# Substitutions in a minibinder against a LuxR C-terminal-related transcriptional regulator

The target was a LuxR C-terminal-related transcriptional regulator from Gemmatimonas sp.

Target sequence: MPYVFHDTSAMSRVTGNFMNPRDELSEILHRFRGLLRRSSSRRAIVHLLLEGCTRKQIALRLSRSQHTIDAHLKIIYREVGIGDRARLMLLATKLRDSGEL

Starting binder sequence: SPERKAEVTAKALKKMSSEDRKKAINFLGKILRYEGISPEKGAELFGLLAEKLKDHASPESYNVLKKVHQFFLAAARRQQ

This is the structural model for those sequences.
Amino acid sequence: MPYVFHDTSAMSRVTGNFMNPRDELSEILHRFRGLLRRSSSRRAIVHLLLEGCTRKQIALRLSRSQHTIDAHLKIIYREVGIGDRARLMLLATKLRDSGEL
Amino acid sequence: SPERKAEVTAKALKKMSSEDRKKAINFLGKILRYEGISPEKGAELFGLLAEKLKDHASPESYNVLKKVHQFFLAAARRQQ
């Protein structure tokens, strides 16, 4: 059995009880848009993530230390409310497709 | 257009590691369900993604993609 569908019981409990998942996604995207609007540095980091750059490559391209890039990424994940690079890249792709990035 | 969405999404997936790609495919499926996309449109998107990734993705990533595709197809049949 695929793991992705066995975890839906916990997801269903969250989505069916109090917070609408559509409202949760809207809040995530709202925070992401705001973060990108407020910081050109974080916007640049997100663009390089979409190109497939590693943290080391991003640091090199922006003439920053990896420590600085890691600190920015930590803030991005926390403020947007997501937990990993794959999810961030997908949300950024969605924003780019809609013309907002 | 679904073709453009599939192309943009496939390009992003191709730039991910195999493990990240599997996570992203599952997350995309969850996002679309939460956005209330019709099962028919979900099936169309994942069918296009499967075509664009069949020669690039690892067997594991491709299997995850096909399972999400089948989920939307099954949901579309239930709405008829």

All structures and outcomes were computed, and none was confirmed by experiment.

## Helix 2 and the target surface around L90

For F27→Y in the binder, the prediction was much weaker binding. F27, in helix 2, had rested against target R87, L90 and L91, but the variant could not be placed reliably. The added hydroxyl may have been hard to accommodate in this design.

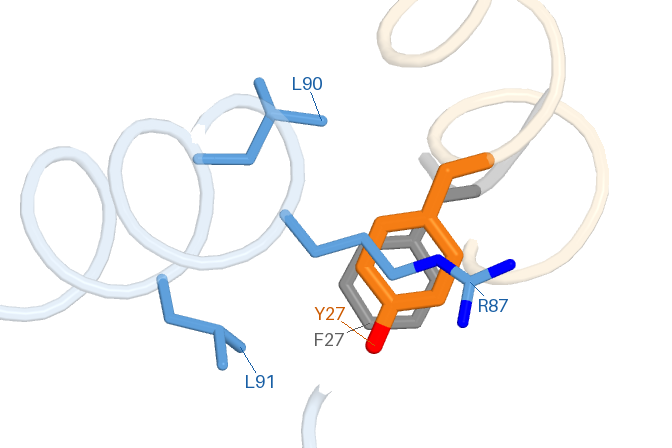
F27→Y beside target R87, L90 and L91, with the old side chain gray, the new one orange and target residues blue. Each close-up shows one of several predicted models, with close polar atoms joined by dashes; a bond that most other predictions lack is treated as absent in the text.

With D20→L, the binder's modelled hold on the target loosened sharply. D20, also in helix 2, had lain against target A86, and no dependable pose remained. A carboxylate may suit this site better than leucine because target R85 is nearby.

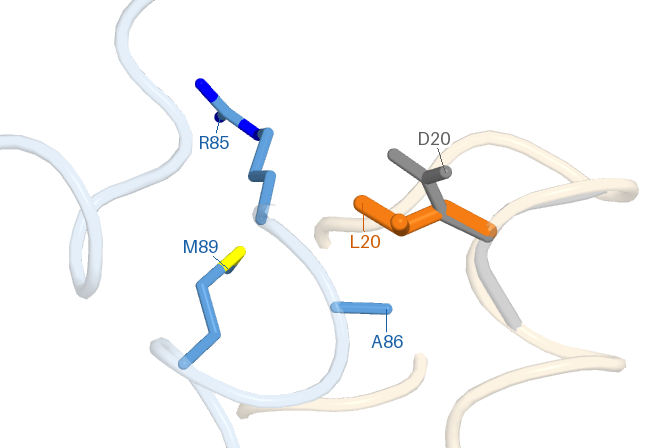
D20→L, overlaid on the earlier pose, near target R85, A86 and M89.

The pair Y34→A and N63→A was judged a large setback for predicted binding. Y34 in helix 2 had touched target P21, while N63 in helix 4 had no consistent contact. The variant's placement was uncertain, and neither substitution could be blamed individually.

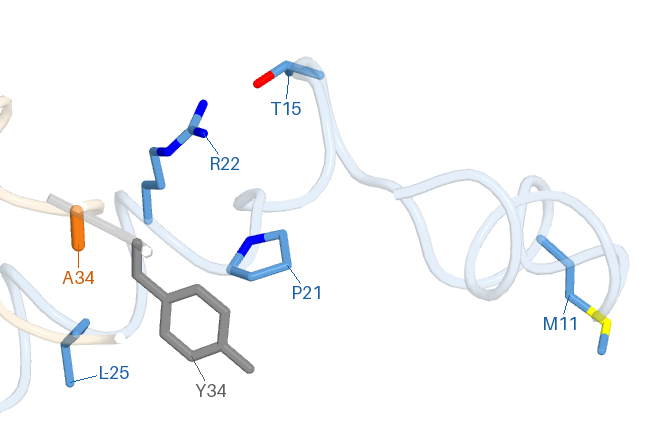
Y34→A with target P21, R22 and L25.

For T9→V in helix 1, the prediction was better binding, and this became the best design so far. Threonine had grazed target L90, and valine made no lasting contact, so the interface did not explain the gain. Replacing a hydroxyl with a methyl group may have helped the binder's own packing.

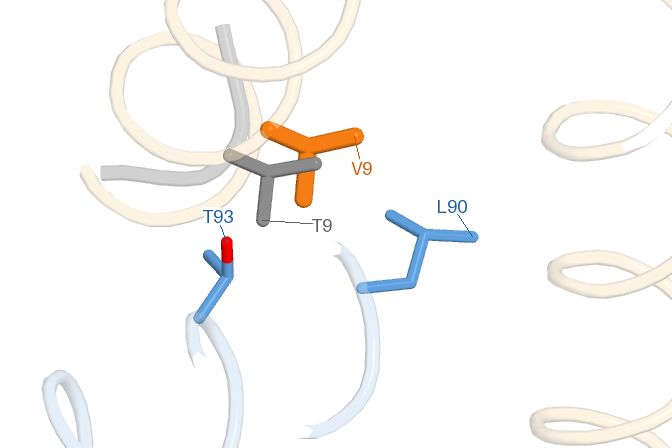
T9→V near target L90 and T93.

With A24→R in helix 2, the computed hold weakened greatly. Alanine had sat against target L90, whereas the arginine variant had no well-defined pose. A long, positive side chain probably fitted poorly in this close approach, which also lies near target R87.

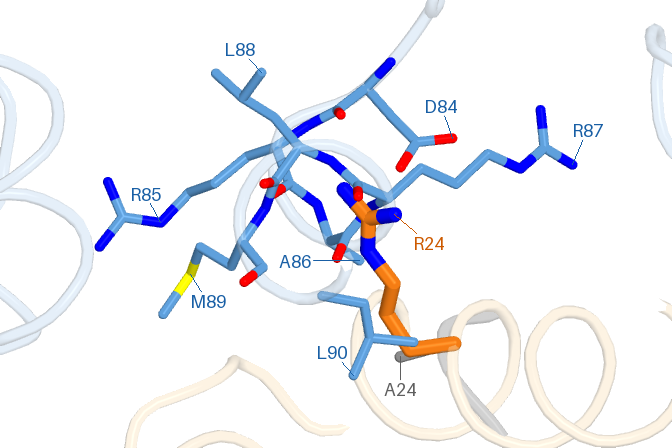
A24→R, overlaid on the earlier pose, among target A86, R87 and L90.

## Helix 4, helix 2 and the target's N-terminal region

V68→A in helix 4 was rated a large gain for predicted binding and was carried forward with V9. Valine had made no consistent target contact, but alanine met target F5, perhaps because its smaller size allowed a closer approach. Binder K30 also came near target R87, a like-charge pairing that did not prevent the improvement.

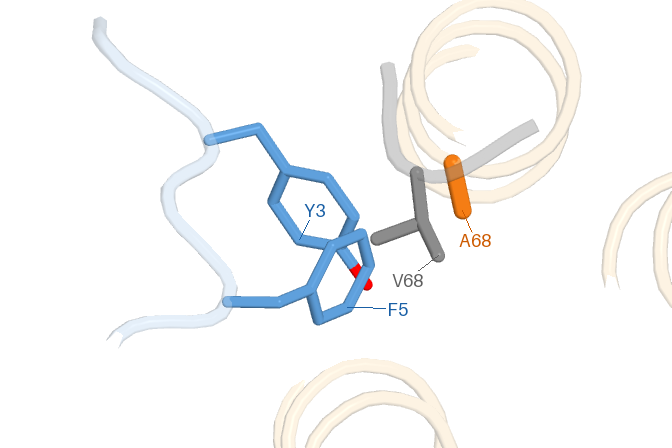
V68→A near target Y3 and F5.

For Y34→K, the expected result was far poorer binding. In the best design so far, Y34 hydrogen-bonded to target D7 and lay against P21 and L25. Lysine kept only the P21 contact and the binder shifted, suggesting that a positive charge was unwelcome on this nonpolar patch.

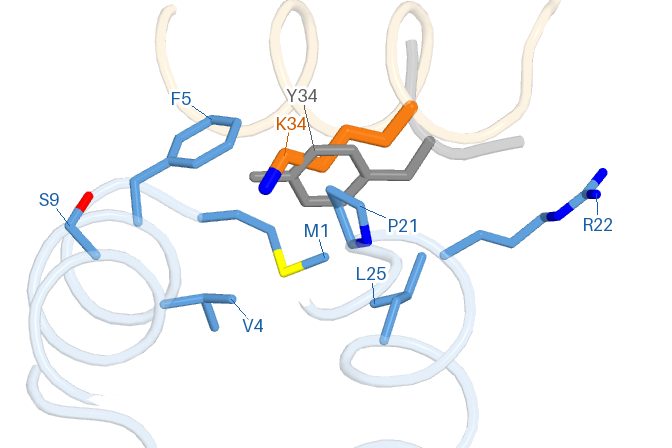
Y34→K with target P21, R22 and L25.

With I31→V in helix 2, the predicted hold loosened. Isoleucine had lightly touched target L25, L90 and L91, while valine brushed only L25. Binder E35 gained a contact with L25, but this apparently did not make up for poorer filling of the space between the leucines.

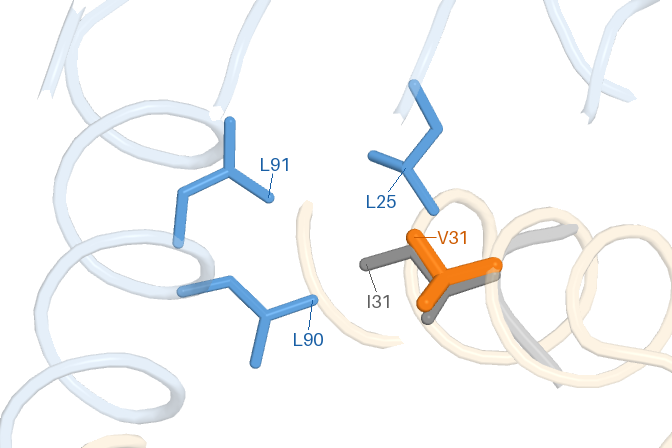
I31→V among target L25, L90 and L91.

## Helices 1 and 4 and the central leucines

V8→S in helix 1 was judged roughly neutral for predicted binding and was not kept. Serine replaced valine's packing against target D97 with a hydrogen bond. Binder M16 and I31 gained packing on target A86 and L25, respectively, while binder R4 lost its salt bridge to D97 and A12 left target T93. These changes plausibly cancelled.

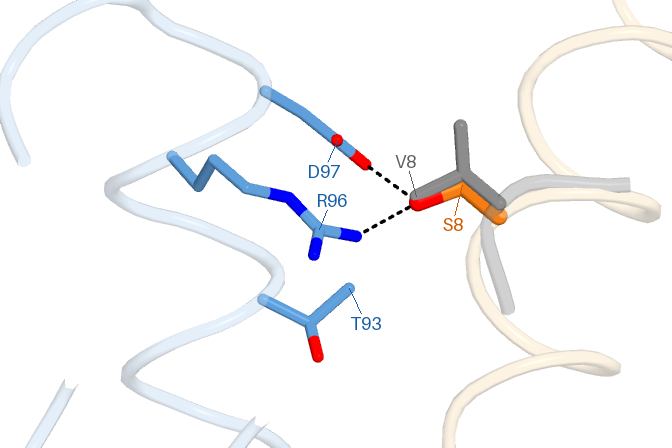
V8→S beside target T93, R96 and D97.

For I31→V together with A74→E, the prediction was weaker binding. Valine again gave up the light contacts with target L90 and L91, and position 74 in helix 4 had no stable target contact as either residue. Since I31→V alone had also been unfavorable, it could account for the decline, with no sign of rescue by the glutamate.

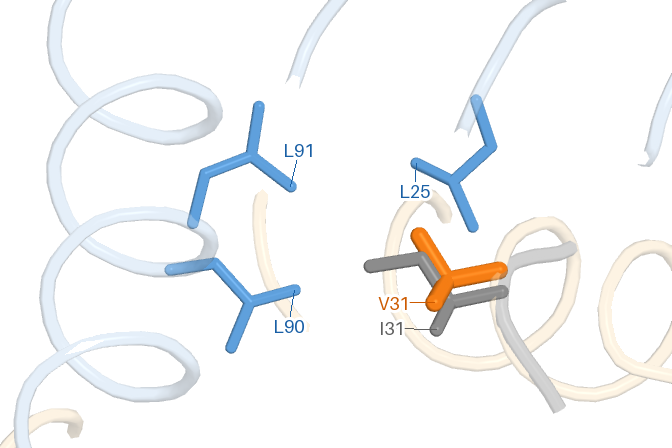
I31→V with target L25, L90 and L91.

With A68→L, the modelled hold became much looser. The contact with target F5 disappeared, the pose moved, and binder K30 was no longer close to target R87. Alanine had now outperformed both valine and leucine, suggesting that small size mattered more here than hydrophobic bulk.

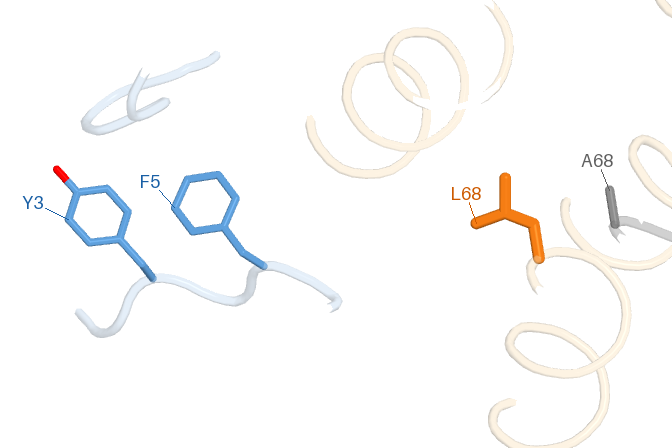
A68→L near target Y3 and F5.

## Helix 2 and the preceding loop

K30→Y in helix 2 was rated a large loss for predicted binding. It removed the like-charge approach to target R87 and placed a ring against target F5 and T8. Both changes looked favorable, so the contacts left this result unexplained.

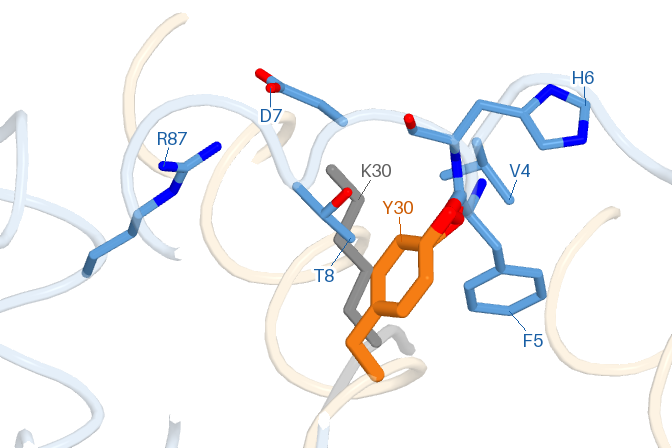
K30→Y near target F5, T8 and R87.

For E35→M in helix 2, the calculation pointed to much worse binding. Glutamate had formed a salt bridge with target K94, whereas methionine only packed against target L25. The nonpolar contact appeared to be a poor exchange for the charge pair.

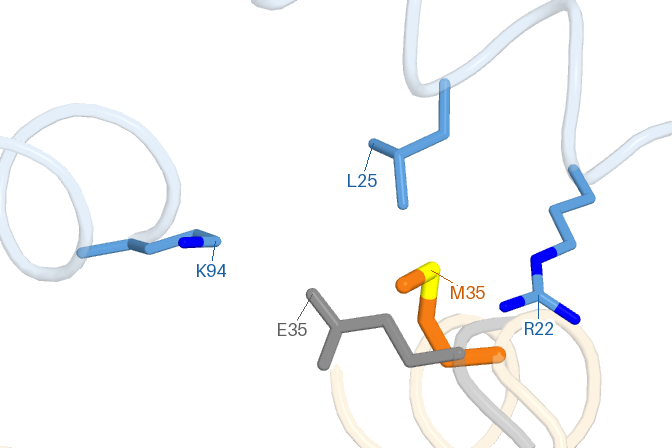
E35→M with target R22, L25 and K94.

With Y34→M, the predicted hold was essentially unchanged, and tyrosine was retained. Methionine lost the hydrogen bond to target D7 but kept P21 and L25, adding contact with target E24 and a backbone-to-backbone hydrogen bond with R22. Binder E35 also reached L25. The aromatic ring thus seemed replaceable by a residue that still covered the nonpolar patch.

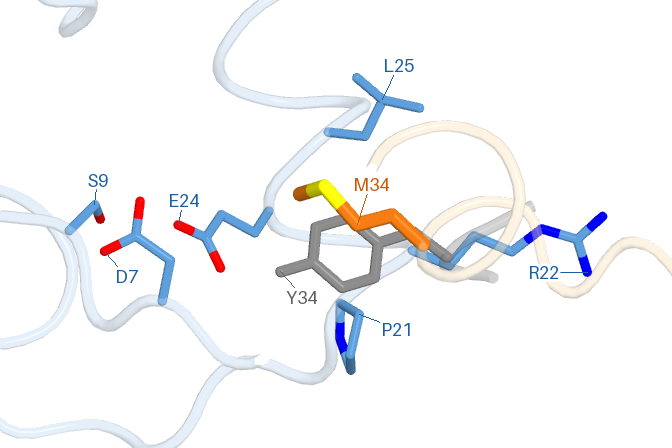
Y34→M among target D7, P21, R22, E24 and L25.

M16→L, in the loop before helix 2, was judged strongly unfavorable for predicted binding. Methionine had nestled against target M89, and the leucine variant gave no trustworthy placement. Although both are hydrophobic, the shorter, branched leucine may have lacked the necessary reach or flexibility.

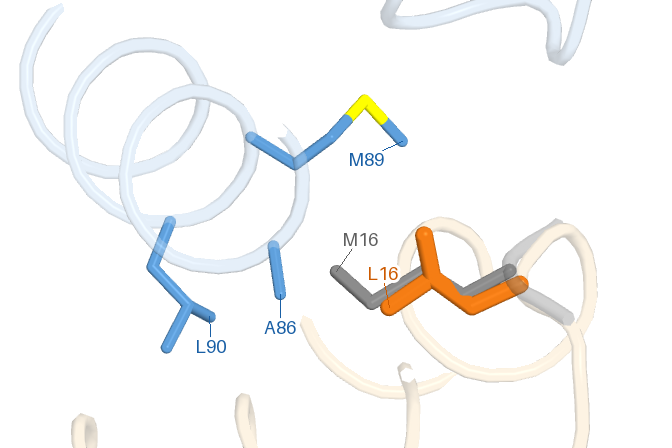
M16→L near target A86, M89 and L90.

For F27→Y combined with Y34→A, the prediction was improved binding, and both entered the best design so far. Y27 kept the contacts with target R87, L90 and L91. A34 lost the hydrogen bond to target D7 but still met P21 and L25, and binder I31 settled more firmly against L25.

Both substitutions had appeared in much poorer variants of the starting design, which lacked V9 and A68. Their effects therefore seemed to depend on that background or on each other, and neither could be credited alone.

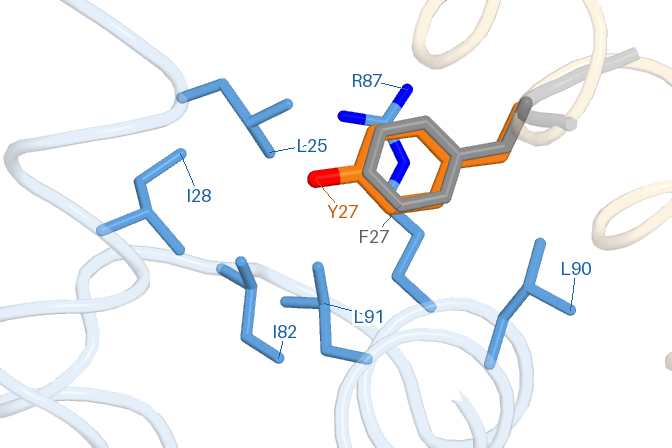
F27→Y among target L25, R87, L90 and L91.

With S17→W and E35→Q, the computed hold fell steeply, and no reliable pose was found. S17, in the loop, had no persistent target contact. E35 had paired with target K94, touched L25 and made a hydrogen bond to R22 involving the backbone. Losing the charge would be consistent with the E35→M result, but the bulky tryptophan could also have been responsible.

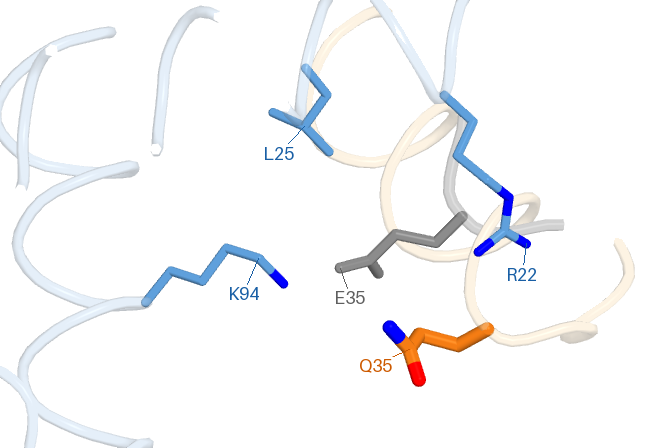
E35→Q, overlaid on the earlier pose, with target R22, L25 and K94.

## The complex and the target's preferences

The best design overall carried T9→V, F27→Y, Y34→A and V68→A. It had a confidently modelled interface and was predicted to bind far better than the starting design.

Final binder sequence: SPERKAEVVAKALKKMSSEDRKKAINYLGKILRAEGISPEKGAELFGLLAEKLKDHASPESYNVLKKAHQFFLAAARRQQ

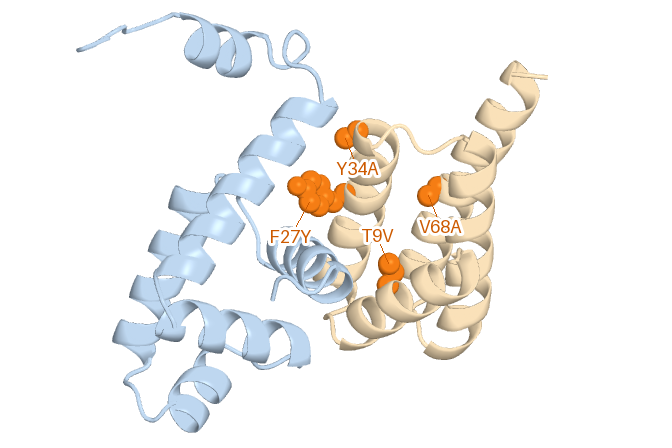
The final complex, with the target pale blue, the binder pale orange and side chains differing from the start as orange spheres.

The predictions favored a largely nonpolar helix 2 face against target P21, L25, L90 and L91. It held a small residue at binder position 24, an aromatic ring at 27 and isoleucine rather than valine at 31. Position 34 accepted tyrosine, methionine or, alongside Y27, alanine. In the loop, methionine was preferred to leucine against target M89.

Charge pairs bordered this face in the final model: binder D20 with target R85, E35 with K94, and R4 with D97. Keeping the acids at 20 and 35 was favored, whereas the R4 pair was lost in one variant without a net predicted cost. Valine at 9 and alanine at 68 were also preferred, although neither was among the final model's main contacts.

The predictions argued against arginine at 24, lysine at 34, larger residues at 68 and nonpolar replacements for the two acids. They also favored K30 over tyrosine despite its proximity to target R87. The tolerance of positions 27 and 34 appeared to depend on the rest of the binder, so substitutions there merited testing in combination.